Nanobody variants against an XRE family transcriptional regulator

How does a nanobody grip a mostly helical surface where small nonpolar side chains lie among charged and polar ones? That is the problem posed by this site on an XRE family transcriptional regulator: covering nonpolar atoms is favorable, but polar groups stripped of water need new partners.

Target sequence: MESAALTPFGKEIKKRLIDINHTQAWLIEQVASVTGLYFDRSYMCKIQTGQLATPKIVQAIREILDLPEQAQDTTQPVQ

Starting nanobody: QVQLQESGGGLVQPGSSLRLSCAASGFDIDKKLMHWVRQAPGKGPEWVSSILIADGTTNYATSVKGRFSISRDNPSKTLYLQMNSLRPEDSAVYYCARNGPQLIPMALENPAYRGQGTQVTVSS

Backbone model:
Amino acid sequence: MESAALTPFGKEIKKRLIDINHTQAWLIEQVASVTGLYFDRSYMCKIQTGQLATPKIVQAIREILDLPEQAQDTTQPVQ
Amino acid sequence: QVQLQESGGGLVQPGSSLRLSCAASGFDIDKKLMHWVRQAPGKGPEWVSSILIADGTTNYATSVKGRFSISRDNPSKTLYLQMNSLRPEDSAVYYCARNGPQLIPMALENPAYRGQGTQVTVSS
């Protein structure tokens, strides 16, 4: 864990969770259930800051949160 | 108008196979995360399986892994659940459900996200 800046995708995740009144913990559980992959808070932080861009995880998050499709640039760190 | 209609249930013996179908209208099934959820008498809903949009990744509840297979046919807008090696504990009403922001995995609480269900009864 570090103080790395959120990417645009990381910000989208946080905004959407507020809109639907669900926690990050809830999202972590949904991602683990639908993908069958190990997923925890540390990995979520890395996804939100662009340190990881695991395609299956990113896509699962978009599908669970019903986020719009975007070209493959949503994982870049915000400078 | 979004609608889901399950079919293919029935009364079968243990060890039998059934294939459930879920016909979707009012949306493209290949544009939504889809689930199968079941509910046995006197019990809460149980998530069974999901299929992702992008790469078709599937996952299953531990109780059905290796026996059930989820799939979809995008041209016919139909979701399937192939159920093999059925056991009495698989007896339930089976619902297909589309993903919603507040209903994973509890899609059954809002009928707008599920069909009416199809009964599967496994009894010797």

All structures and outcomes here are computed rather than measured, so real binding may differ. Numbering is sequential along each chain, and every mutation is in the binder.

1. Binder L33, in CDR1, rests against target E63 and I64, while binder D55, in CDR2, grazes target K56. If we swap in L33V and D55T, does the binder hold on any differently? Yes, its predicted hold weakens, and it has no reliable placement. Valine may be too short to fill leucine's space, though either mutation could be responsible.

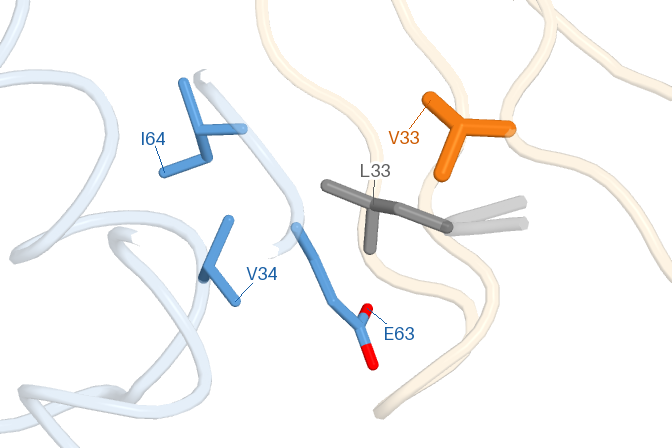
L33V beside target V34, E63 and I64, with the old side chain gray, the new one orange and target residues blue. Throughout, dashed lines are the polar contacts of just the one model drawn; the text counts only contacts that most of the models share.

2. Is L33N alone likely to hurt the interaction, given the leucine's contact with target E63 and I64? Yes, it is predicted to hurt. The new contacts are uncertain, but a polar amide probably cannot reproduce leucine's fit against the carbon atoms of those residues.

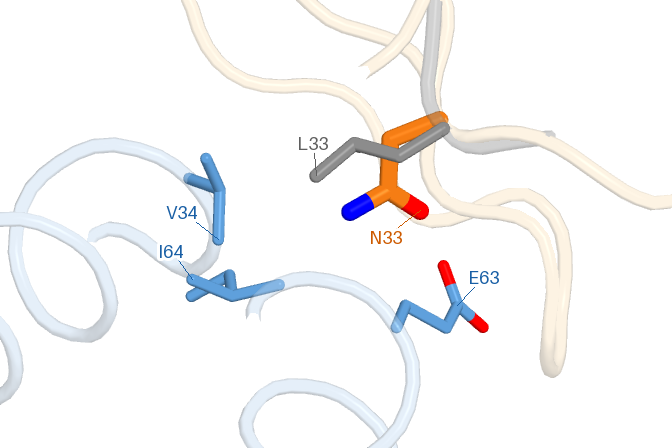
L33N, overlaid on the earlier design's pose, near target V34, E63 and I64.

3. Binder N99, in CDR3, hydrogen-bonds to the backbone of target E63 and I64, the residues that binder L33 touches. Does a variant with L33I and N99I bind less well than the best design so far? Yes, less well in the prediction, with no settled pose. Isoleucine branches differently from leucine and lacks asparagine's amide, and either difference may matter.

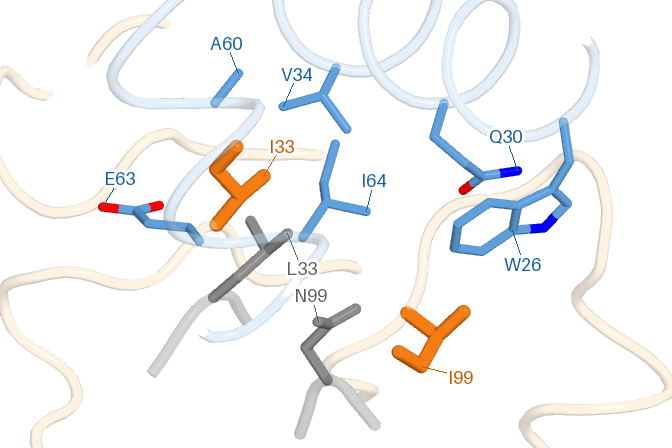
L33I and N99I with target W26, Q30, V34, A60, E63 and I64.

4. Binder A54 touches target Q59 and makes a backbone hydrogen bond to target E63, while binder P101 brushes target I20 and H22. Do A54S and P101L improve or worsen binding? They are predicted to worsen it. The geometry is too uncertain to explain why, although losing proline may loosen CDR3.

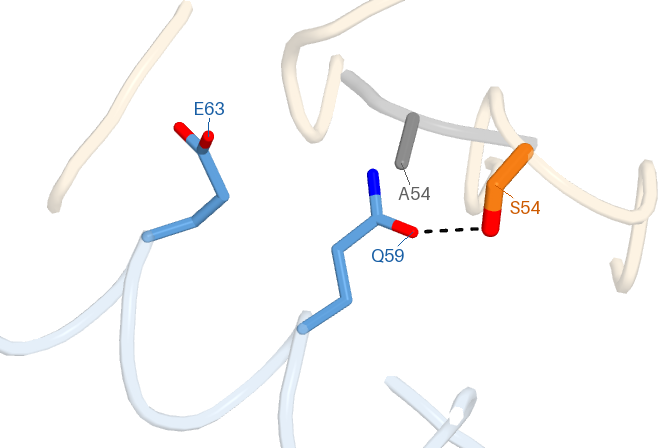
A54S beside target Q59 and E63.

5. Binder T57 hydrogen-bonds to target K56, whereas binder P105 in CDR3 has no consistent partner. Do T57Q and P105W change the binder's hold? Yes, the modelled grip slackens, and no dependable arrangement emerges. Glutamine may overshoot the lysine, or tryptophan may reshape the loop.

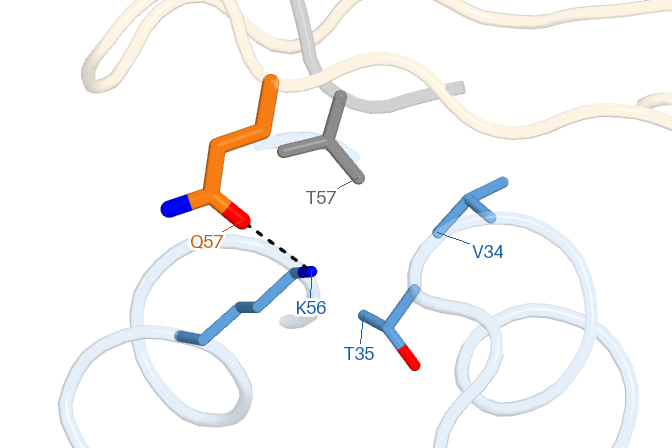
T57Q with target V34, T35 and K56.

6. Binder K32 in CDR1 forms a salt bridge with target D66, and binder Q102 in CDR3 makes no lasting contact. Are K32R and Q102G likely to hurt? Yes, binding is expected to suffer. Arginine keeps the positive charge, and without a trustworthy pose the cause remains open.

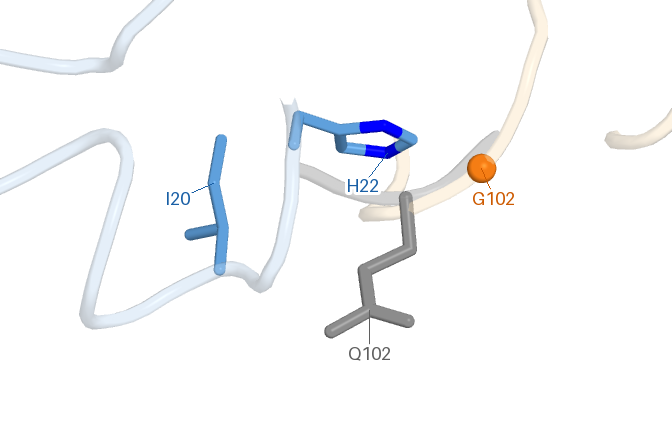
Q102G, superimposed on the earlier design's pose, near target I20 and H22.

7. Binder I53 lies against target E63 and bonds to it through the backbone, while binder T57 bonds to target K56. Does the variant with I53V and T57V bind less well? Yes, predicted binding falls, so the start remains the best design so far. The placement is unclear, but losing threonine's hydroxyl could contribute.

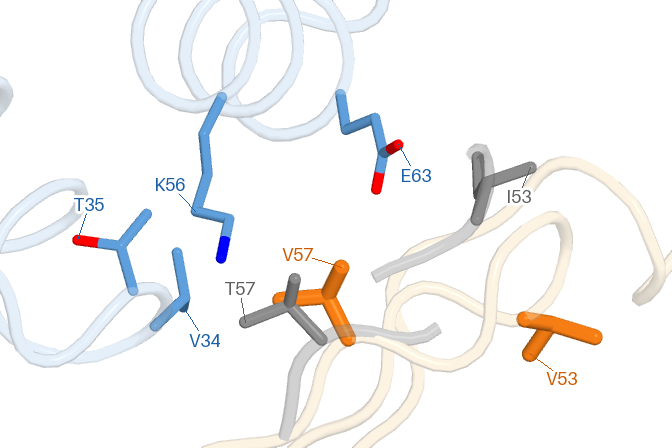
I53V and T57V, laid onto the earlier design's pose, with target V34, T35, K56 and E63.

8. Does L103G, which removes a CDR3 side chain with no stable target contact, improve or worsen binding? It greatly improves predicted binding and is carried forward. G103 only skims target W26 and Q30, but neighboring binder I104 gains a backbone hydrogen bond to that glutamine. Binder L33 also reaches target V34, while binder N99 loses its bond to target E63. Glycine's small size and flexibility probably let the loop settle against the helix.

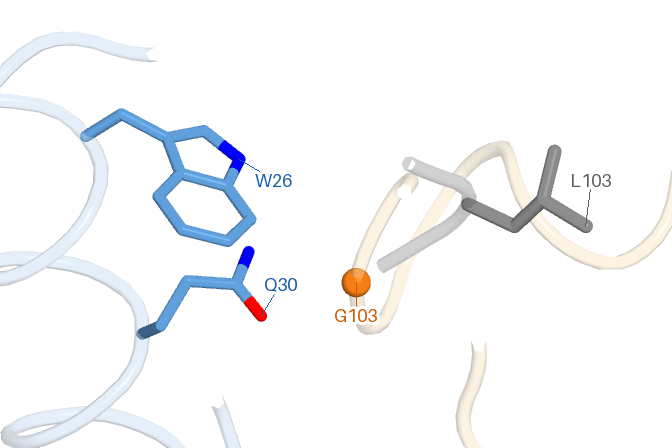
L103G near target W26 and Q30, with the old binder laid onto the new pose.

9. Binder N59 in CDR2 hydrogen-bonds to the backbone of target S33 and leans on target T35 and G36. With N59Q, does the binder hold on differently? Yes, it is modelled as holding less well. Glutamine touches target V34, T35 and G36 and bonds to the T35 backbone instead, while binder L33 loses target V34. The extra methylene seems to nudge the interface out of register.

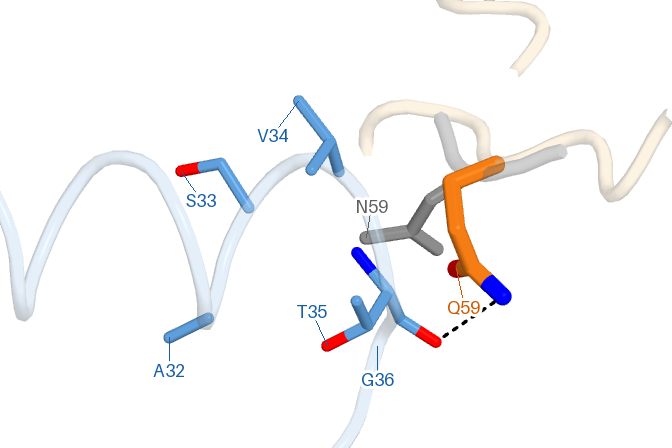
N59Q alongside target A32, S33, V34, T35 and G36.

10. Is N99Y likely to hurt, given that the asparagine bonds to the backbone of target I64? Yes, the predicted damage is large, and the binder cannot be placed with confidence. A bulky ring probably cannot fit where the short amide meets the target's main chain.

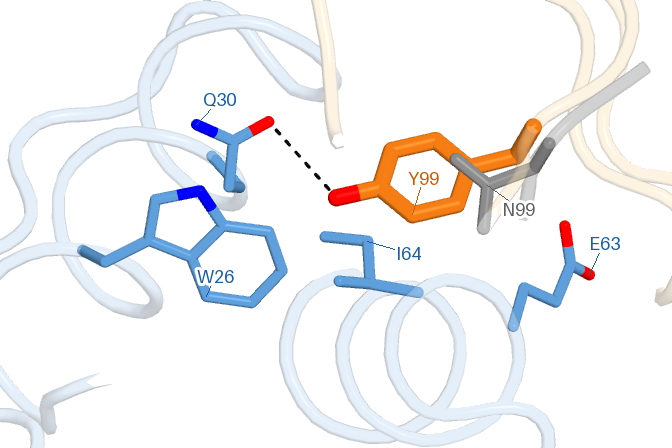
N99Y with target W26, Q30, E63 and I64.

11. Binder L52 in CDR2 nestles against target V34, A60 and E63, and binder N59 bonds to the target S33 backbone. Does a variant with L52Y and N59S bind less well than the best design so far? Yes, far less well by prediction, with its contacts unresolved. Tyrosine may crowd the leucine's patch, and serine may fall short of the backbone.

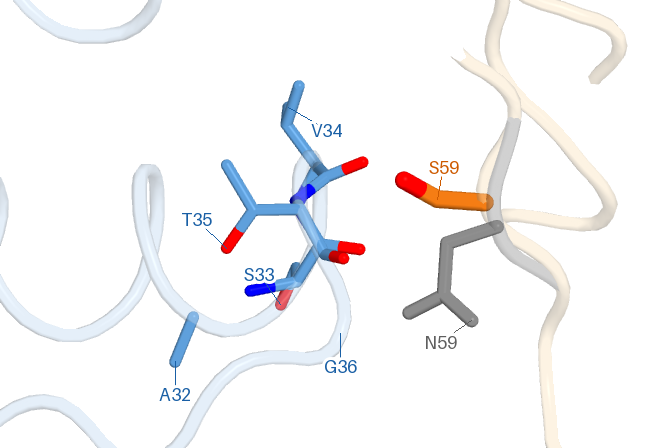
N59S, overlaid on the earlier design's pose, beside target A32 through G36.

12. Binder D55 now forms a salt bridge with target K56, while binder L52 covers target V34, A60 and E63. Do L52H and D55Y improve or worsen binding? They sharply worsen computed binding, leaving no clear pose. A polar histidine may suit the largely nonpolar patch poorly, but this pair alone cannot separate that from the loss of aspartate's charge.

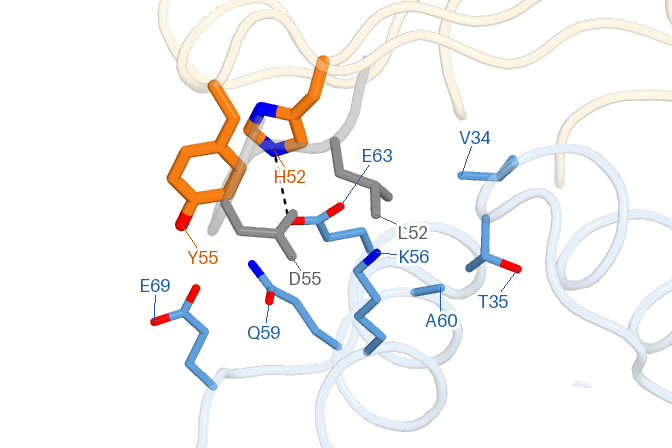
L52H and D55Y among target residues including V34, K56, Q59, A60 and E63.

13. If D55Y and N59G replace the side chains that bond to target K56 and the target S33 backbone, does the hold change? Yes, it is predicted to strengthen, and both mutations are carried forward. Y55 spreads over target P55, K56 and Q59, while G59 makes a backbone-to-backbone hydrogen bond with target V34. Nearby contacts shift, with binder T57 meeting target T35 and binder L52 moving to target Q59. The ring's broad contact may outweigh the lost salt bridge, which casts suspicion on L52H in the previous variant.

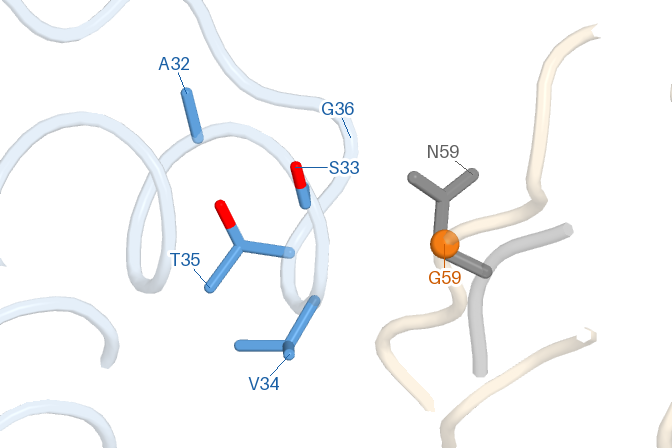
N59G beside target A32, S33, V34, T35 and G36.

14. Binder T57 sits against target T35, and binder T58 lightly contacts target V34 through G36. Are T57A and T58I likely to hurt? Yes, a large loss is predicted. A57 only grazes target V34, T35 and K56, I58 scarcely reaches target V34, and binder L33 and L52 rearrange their contacts. Lost packing at position 57 is a plausible cause, though T58I may share the blame.

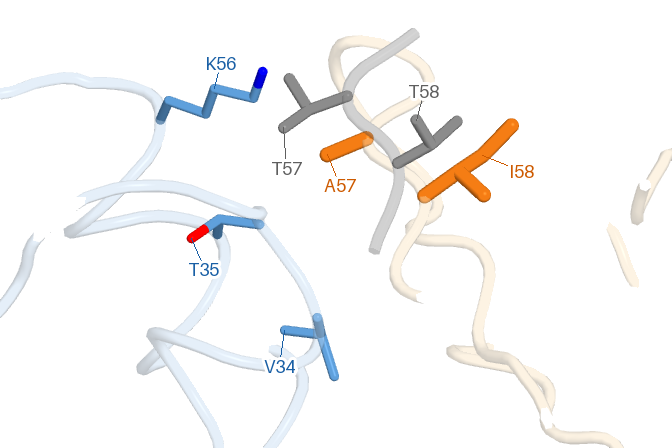
T57A and T58I with target V34, T35 and K56.

15. Does Y55D, which takes the ring away from target P55, K56 and Q59, make the nanobody bind less well? Yes, modelled binding is far weaker. The restored aspartate merely brushes target K56, without recovering its salt bridge. This single mutation suggests that tyrosine, rather than G59, drives the gain in variant 13.

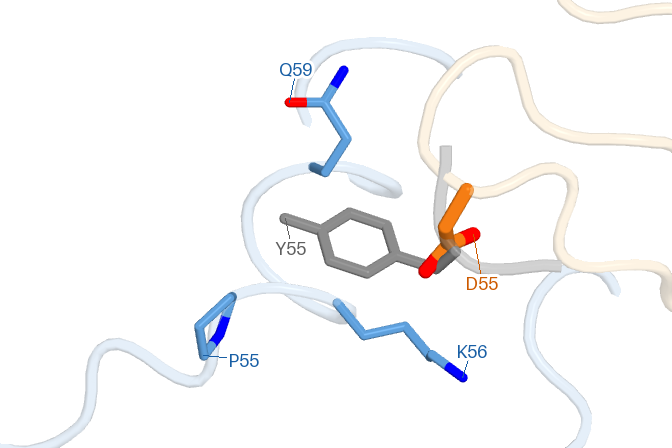
Y55D beside target P55, K56 and Q59.

16. Binder I53 now has no persistent contact, and binder G59 bonds to the target V34 backbone. Do I53A and G59N improve or worsen binding? They improve predicted binding, and both are kept. A53 makes a backbone hydrogen bond to target E63, while N59 again bonds to the target S33 backbone and lies along V34 through G36. Binder K32 also regains its salt bridge with target D66. Less bulk at 53 and the restored amide may both help, but their effects are not separated.

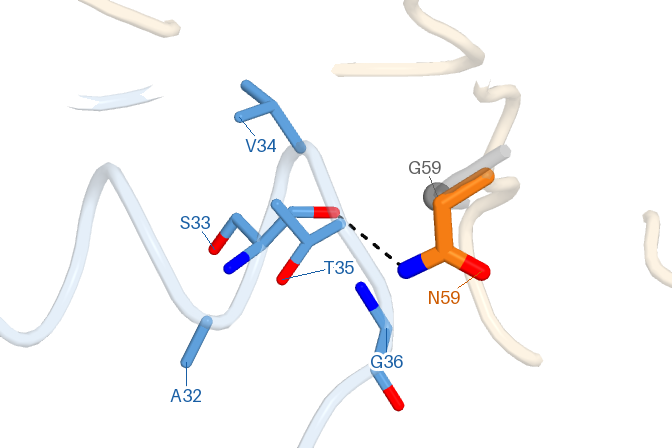
G59N alongside target A32, S33, V34, T35 and G36.

The best design overall is variant 16, which differs from the start by I53A, D55Y and L103G. It is predicted to bind far better, with a confidently modelled interface.

Final sequence: QVQLQESGGGLVQPGSSLRLSCAASGFDIDKKLMHWVRQAPGKGPEWVSSILAAYGTTNYATSVKGRFSISRDNPSKTLYLQMNSLRPEDSAVYYCARNGPQGIPMALENPAYRGQGTQVTVSS

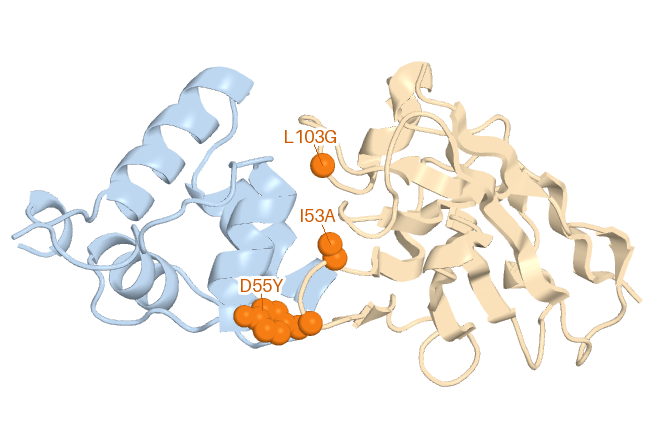
The whole final complex, with the target pale blue, the binder pale orange and side chains that differ from the start as orange spheres.

What does this target want from a binder? The predictions favor a nonpolar center, with binder L33 and L52 covering target V34, A60, E63 and I64, flanked by binder W47 and S50. They favor tyrosine at binder position 55, lying across target P55, K56 and Q59, and glycine at 103, which appears to let the binder I104 backbone reach target Q30.

Around that center, the favored design uses short amides at binder 59 and 99 to bond to the target's backbone, threonine at 57 against target T35, and lysine at 32 opposite target D66. Binder alanines 53 and 54 offer their backbones to target E63, and binder P101 meets target I20 and H22.

Single mutations argue against asparagine at binder 33, aspartate at 55, glutamine at 59, tyrosine at 99 and leucine at 103. Rings at 52 and replacements for T57 also look unfavorable in the predictions, though that evidence comes only from paired mutations.